Designing a nanobody against DNA topoisomerase IV

Our target is DNA topoisomerase IV, possibly just one domain of it: MKKIVLLIPILLLFTACYSPQRDCVQFKTGSFQFESYLNGELVTSTFVRNDSIEIDRFQGKTDTSSVRWINDCEYIVKNLNPKNMAEEKPLHIKILTTDRNSYTFEYGLVGQTKKQKGSVTKID

Our starting nanobody, numbered sequentially along the chain, is: QVQLVETGGGLVQTGGSLRLSCKASGRTSDIDYMGWFRQAPGKERDFVAKIDLDNDSKTYADSVKGRFTISRDNASNMVYLLMNNLKPEDTAVYYCAATELFISPTKVRPAKTYWGQGTQVTVSS

A model of the two together, with the target as the first chain:
């Protein structure tokens, strides 16, 4: 009985180390929708990602960027045709949680400590 | 609602040095970059230098690399331009600028740029 009680704490430690897995790989490619607020209004962008390219469409404008995955859940976005120094800055995206057709993430400029959070829906 | 005030301009001889200062006031927490532009008589406003206020990364125009140094004091909201080895071609009105960025998960854009009133730098031969 005392040996069985000791084994129960060890088993609980293994279950406490188990975290819900993110299934980030399913989001490496596809079509996505991001919604945010701009000046109090809900705005929407859509983007398509494949192995190495992301194409964003927002308010009638298109941007094409490279995508480089650091690991299964983090990637870098860099504009392929920047028109100014701001557009040259790479973005770091980290997927935080995943669901069947959506993920939450944080993002910001590479090299900055300031981060924002959002969610994306896969629409295909 | 950001105000920028430049100081430190003046007359200096060729080969001399000058330090410009820019004080930012108002709602400065959203500013991503501060920097300097210059405009000589009859010419377009040209980029000189900028500093990233989050990580201190610095960018210079080719014409000033090795001669000019941008720096900042975060505690006082001050940005400086140290100008060494000045040439007559450096004569211009120097403007401090502050830029807010639009940052989304797919793109980065300039959103707003604030300008100071300018300070004259004159380099005599």
């Amino acid at each position: 009985m005392k040996k069985i009680v000791l084994l129960i704490p060890i088993l609980l430690l293994f279950t406490a180390c188990y975290s819900p897995q993110r299934d980030c790989v399913q989001f490496k490619t596809g079509s996505f929708q991001f919604e945010s607020y701009l000046n109090g209004e809900l705005v929407t962008s859509t983007f398509v990602r494949n192995d190495s390219i992301e194409i964003d469409r927002f308010q009638g404008k298109t941007d094409t960027s490279s995508v480089r995955w650091i690991n299964d859940c983090e990637y870098i976005v860099k504009n392929l045709n920047p028109k100014n120094m701001a557009e040259e800055k790479p973005l770091h995206i980290k997927i935080l949680t995943t669901d069947r057709n959506s993920y939450t993430f944080e993002y910001g400029l590479v090299g900055q400590t300031k981060k924002q959070k959002g969610s994306v829906t896969k629409i295909d | 609602q950001v105000q920028l005030v430049e100081t430190g301009g003046g007359l200096v001889q060729t080969g001399g040095s000058l330090r410009l200062s820019c004080k930012a006031s108002g709602r400065t927490s959203d500013i991503d970059y501060m920097g300097w532009f210059r405009q000589a008589p009859g010419k377009e406003r040209d980029f000189v230098a900028k500093i990233d206020l989050d990580n201190d990364s610095k960018t210079y125009a080719d014409s000033v690399k090795g001669r000019f140094t941008i720096s900042r004091d975060n505690a006082s909201n001050m940005v400086y331009l140290l100008m060494n080895n000045l040439k007559p071609e450096d004569t211009a009105v120097y403007y401090c600028a502050a830029t807010e960025l639009f940052i989304s998960p797919t793109k980065v854009r300039p959103a707003k740029t604030y300008w100071g009133q300018g300070t004259q730098v004159t380099v005599s031969s």

Every structure and outcome here is computed, so each verdict on binding comes from a predicted interface, with nothing measured.

We begin with F102Y in the binder's CDR3, and the predicted effect is positive. Phe102 has no lasting contact, whereas Tyr102 hydrogen-bonds to the target's Ser36 and rests against its Leu38 and Phe58. The ring may simply be better seated, so we cannot assume the new hydroxyl deserves the credit. This mutant becomes the incumbent, our best design so far.

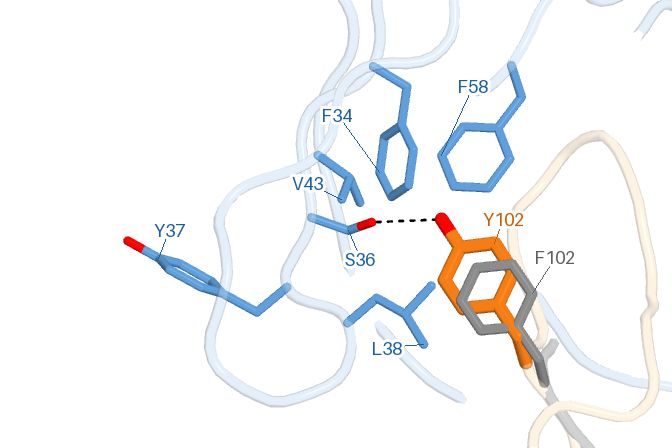
F102Y, with the old side chain gray, the new one orange, and target residues including Ser36, Leu38 and Phe58 blue. Dashes in these pictures mark polar contacts in a single prediction; the text counts only contacts that most of the models share.

R109M, also in CDR3, is predicted to be helpful. Arg109 forms salt bridges with the target's Asp63 and Glu87, and methionine gives these up to lie against Phe58. Meanwhile the binder's Lys107 switches from Asp56 to Asp63. A plausible reading is that we gain a nonpolar contact while a neighbor takes over some of the charge pairing. We keep Met109.

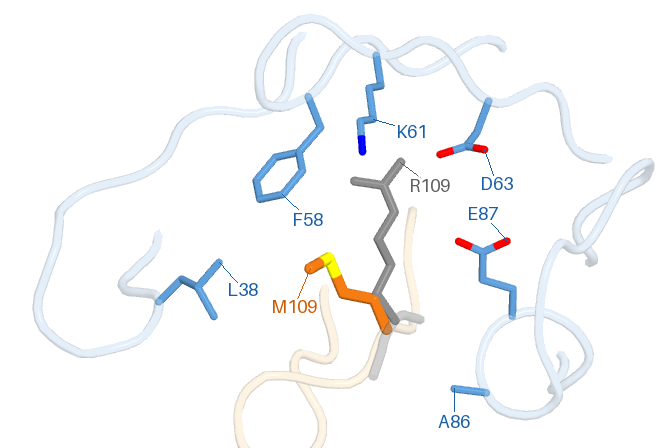
R109M near the target's Phe58, Asp63 and Glu87.

With Y102W, the predicted effect is negative. Tryptophan preserves tyrosine's contacts with the target's Leu38, Val43 and Phe58, and trades Ser36 for a hydrogen bond to the Tyr37 backbone. Over in CDR2, however, hydrogen bonds to the target's Gln112 and Thr113 backbone disappear. Perhaps the larger ring shifts the whole binder. Tyrosine stays.

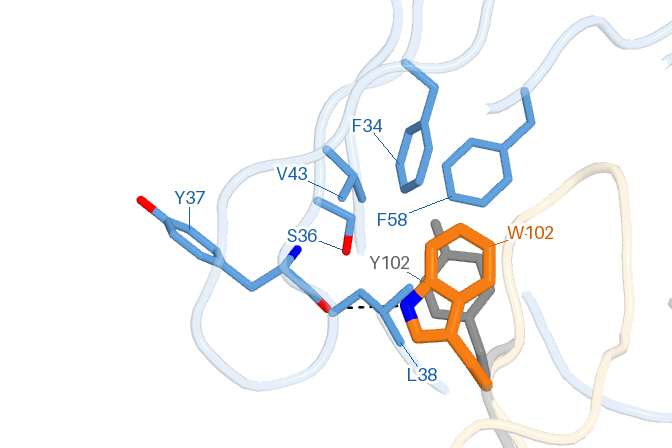
Y102W beside the target's Ser36, Tyr37, Leu38, Val43 and Phe58.

The CDR3 edit P105N is predicted to be harmful. Pro105 nestles among the target's Phe34, Phe105 and Tyr107. Asparagine keeps both phenylalanines and reaches the target's Phe47, but loses Tyr107. A polar amide is probably a poor guest among aromatic rings, and the loop also gives up proline's rigidity. The incumbent stands.

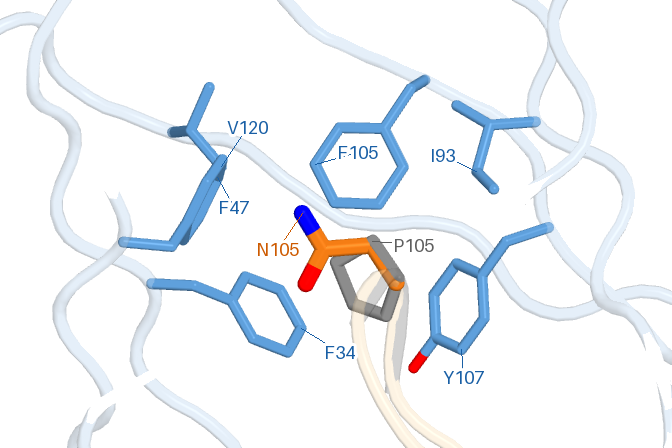
P105N among the target's Phe34, Phe47, Phe105 and Tyr107.

Next comes D52E+A111K, in CDR2 and CDR3 respectively, and the predicted effect is positive. In the incumbent, Asp52 hydrogen-bonds to the target's Gln112. The longer glutamate keeps that bond and also makes a salt bridge with Lys89. Ala111 has a backbone hydrogen bond to the target's Asn39, while Lys111 lies along both Leu38 and Asn39. Either edit could be responsible, and we carry both forward.

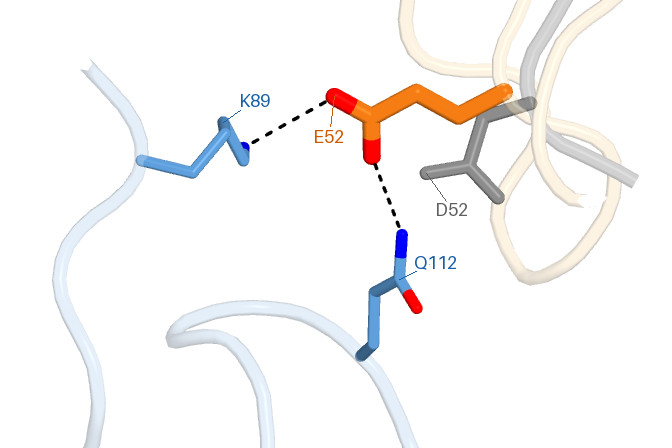
D52E with the target's Lys89 and Gln112.

K107R, in CDR3, is predicted to be harmless, with no clear gain. Lys107 touches the target's Phe58 and pairs with Asp63 and Glu87. Arginine retains Phe58 and Asp63 but exchanges Glu87 for Asp56. This acidic patch seems to accept either positive side chain, and we stay with lysine.

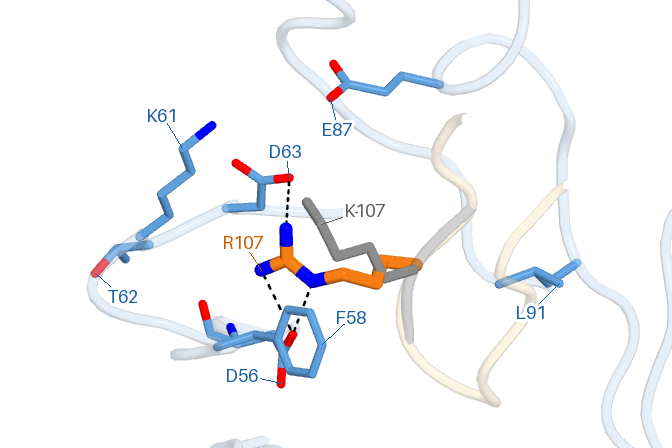
K107R near the target's Asp56, Phe58, Asp63 and Glu87.

Moving to CDR1, we try Y33T, and the predicted effect is neutral. Neither the incumbent's Tyr33 nor the new threonine holds a consistent contact with the target, which may be why losing the ring costs so little. The edit is not kept.

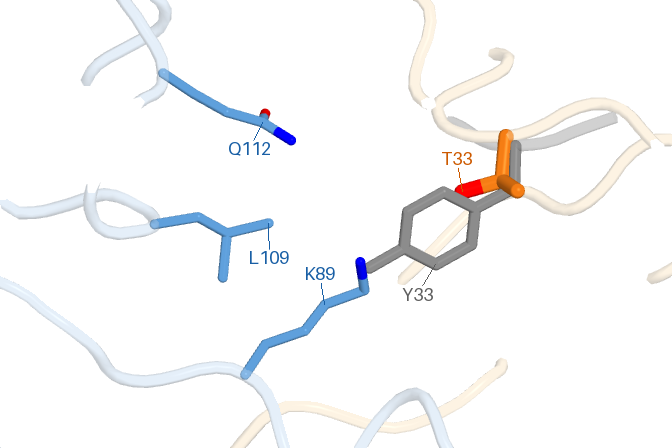
Y33T with the target's Lys89, Leu109 and Gln112.

For V108M, in CDR3, the predicted effect is negative. Val108 sits against the target's Ala86, Leu91 and Leu109. Methionine keeps Ala86 and Leu109 but touches Lys89 in place of Leu91. Both side chains are hydrophobic, so shape is the likely issue, with a short, branched one fitting better than a long, flexible one. Valine remains.

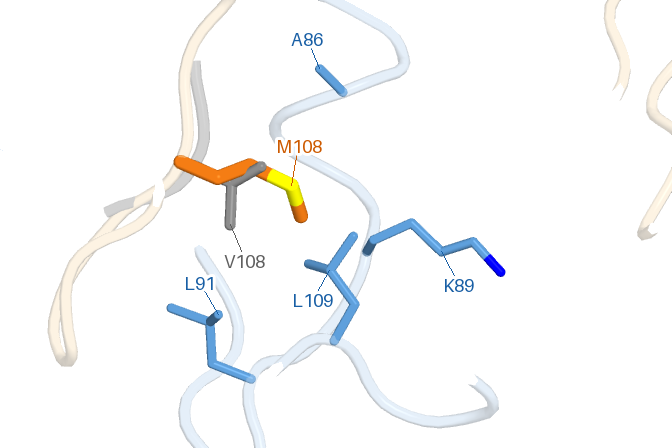
V108M among the target's Ala86, Lys89, Leu91 and Leu109.

Back in CDR2, E52L is predicted to be harmful. Leucine still touches the target's Gln112, but it can make neither glutamate's hydrogen bond there nor its salt bridge with Lys89. The binder's Lys50 also ends up near Lys89, positive beside positive. This suggests that the acid matters, though it does not tell us whether glutamate beats aspartate. We retain Glu52.

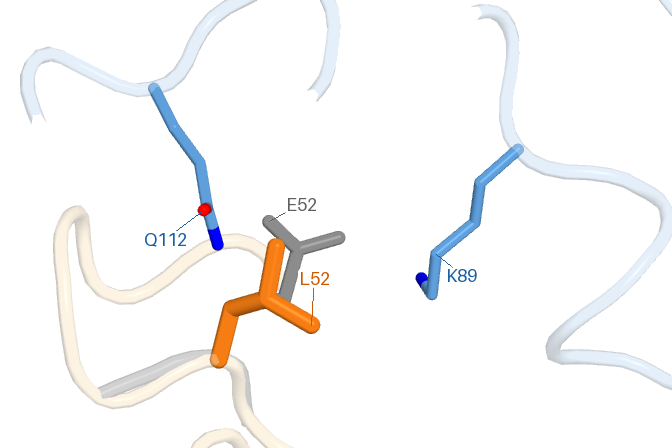
E52L with the target's Lys89 and Gln112.

Now Y33D, in CDR1, for which the predicted effect is positive. Where tyrosine has no stable partner, aspartate forms a salt bridge with the target's Lys89. The binder's Leu101 and Val108 also settle against that lysine, and Lys50 comes close to it. Threonine produces those same neighboring changes without a benefit, so the negative charge is the likely difference. This is our new incumbent.

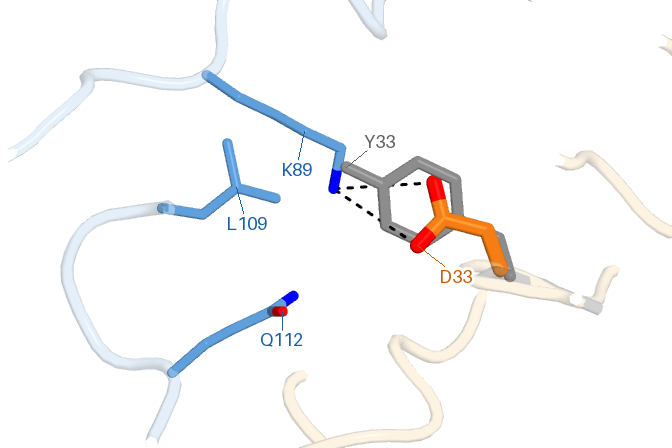
Y33D with the target's Lys89, Leu109 and Gln112.

We return to V108M with Asp33 in place, and the predicted effect is strongly negative. Valine now touches the target's Ala86, Lys89, Leu91 and Leu109, and methionine again loses Leu91. This time the binder's Asp33 and Leu101 also lose their hold on Lys89. The longer side chain may disturb that lysine, which would account for the heavier cost here. We discard the mutant.

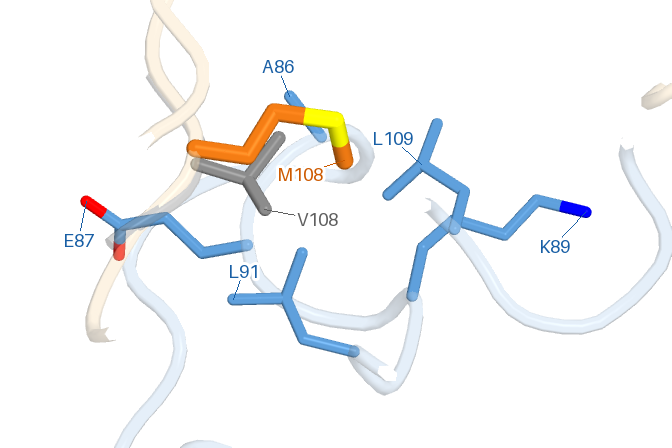
V108M in the Asp33 design, with the target's Ala86, Lys89, Leu91 and Leu109.

D32P, in CDR1, is predicted to be very harmful. Asp32 makes a salt bridge with the target's Lys114, while proline only grazes Gln112. The binder's Asp30 picks up Lys114, but apparently that is not enough. Proline may also force an awkward bend on the loop. The incumbent is unchanged.

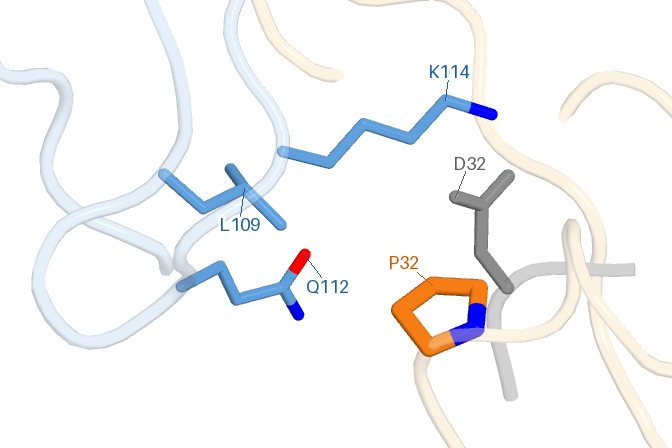
D32P near the target's Gln112 and Lys114.

I103V, in CDR3, is predicted to be harmless and leaves us about level. Isoleucine and valine both lie against the target's Tyr107 and Leu109, so the extra carbon appears dispensable. With nothing gained, we keep Ile103.

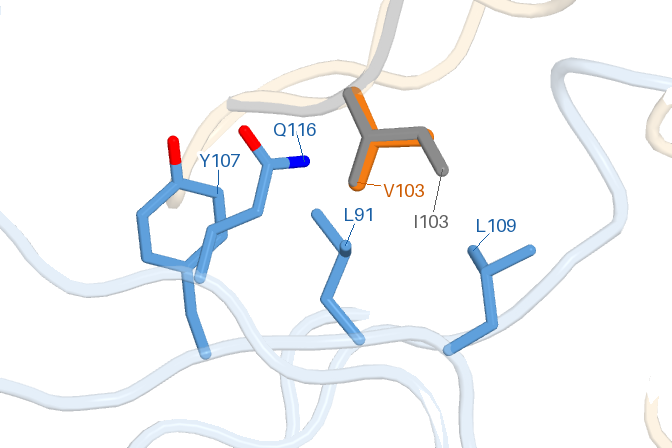
I103V against the target's Tyr107 and Leu109.

For D32S in CDR1, the predicted effect is negative. The salt bridge to the target's Lys114 goes, and serine finds no regular partner. Since serine lacks proline's backbone constraint, this points to the charge itself as valuable, with proline perhaps adding a penalty of its own. Asp32 stays.

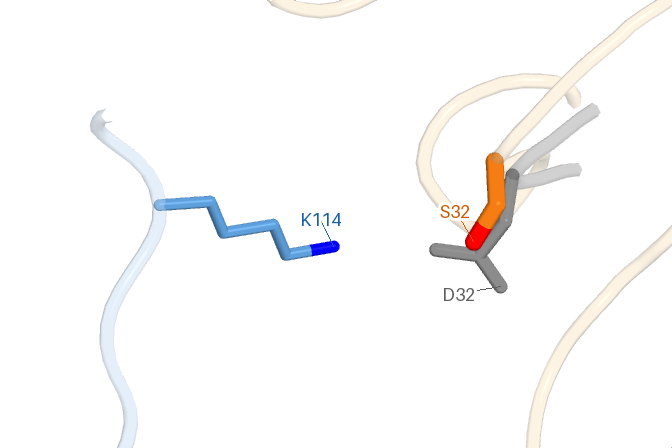
D32S with the target's Lys114.

Y102F restores the original CDR3 residue, and the predicted effect is neutral. Phenylalanine loses tyrosine's contact with the target's Ser36 but holds on to Leu38 and Phe58, which it does not do in the starting design. The intervening edits may now seat the ring without help from the hydroxyl. Tyr102 remains in the incumbent.

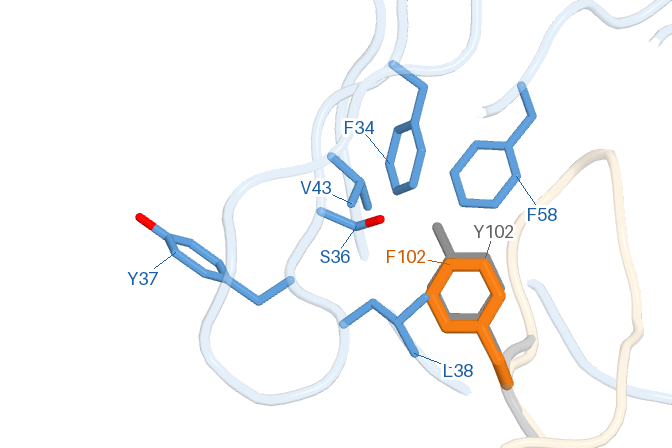
Y102F beside the target's Ser36, Leu38 and Phe58.

N55S+L101F, in CDR2 and CDR3 respectively, is predicted to be harmful. Asn55 hydrogen-bonds to the backbone of the target's Gly111, whereas serine merely brushes Gly111 and Gln112. Phe101 keeps leucine's contact with the target's Lys89 and adds Ala86, but the binder's Val108 loses touch with Lys89. The cost could come from the missing bond, from crowding around the lysine, or from both. Neither edit is kept.

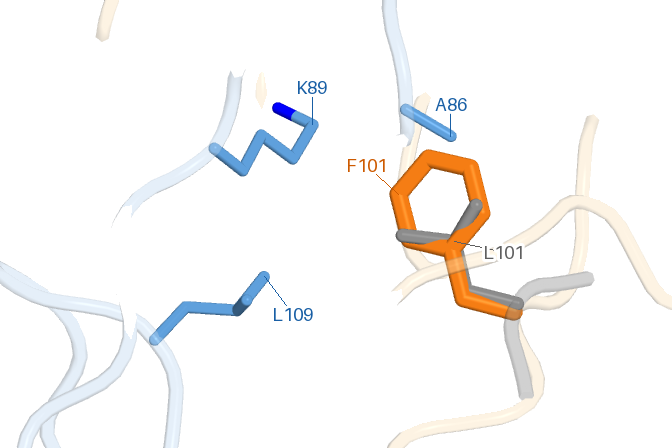
L101F near the target's Ala86, Lys89 and Leu109.

Our best design, then, is F102Y+R109M+D52E+A111K+Y33D. It is predicted to bind far better than the start, and its interface is modelled with confidence.

Its sequence is: QVQLVETGGGLVQTGGSLRLSCKASGRTSDIDDMGWFRQAPGKERDFVAKIELDNDSKTYADSVKGRFTISRDNASNMVYLLMNNLKPEDTAVYYCAATELYISPTKVMPKKTYWGQGTQVTVSS

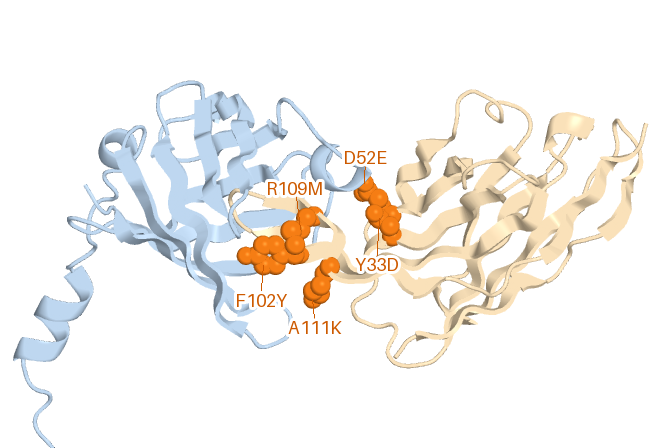
The final complex, with the target pale blue, the binder pale orange, and side chains that differ from the start as orange spheres.

So what does this target want? Facing its lysines, the predictions favor acids: the binder's Asp32 for Lys114, and Asp33 and Glu52 for Lys89. Nearby, the binder's Asp54 and Asn55 supply hydrogen bonds to the target's loop from Gly111 to Lys114, although neither is tested alone.

Across the target's nonpolar strands, the predictions favor CDR3 side chains of the right shape. That means Pro105 in the aromatic cluster, Val108 against Leu91, isoleucine or valine at 103, and Met109 against Phe58. Position 102 takes tyrosine, or phenylalanine once the other edits are present. Lysine or arginine at 107 serves the acidic patch around the target's Asp63, while Lys111 is supported only as part of a pair of edits.

The predictions argue against removing the binder's acid at 32 or 52, putting asparagine at 105, and moving up in size to tryptophan at 102 or methionine at 108. Even a hydrophobic side chain on a hydrophobic surface is favored only when it fits.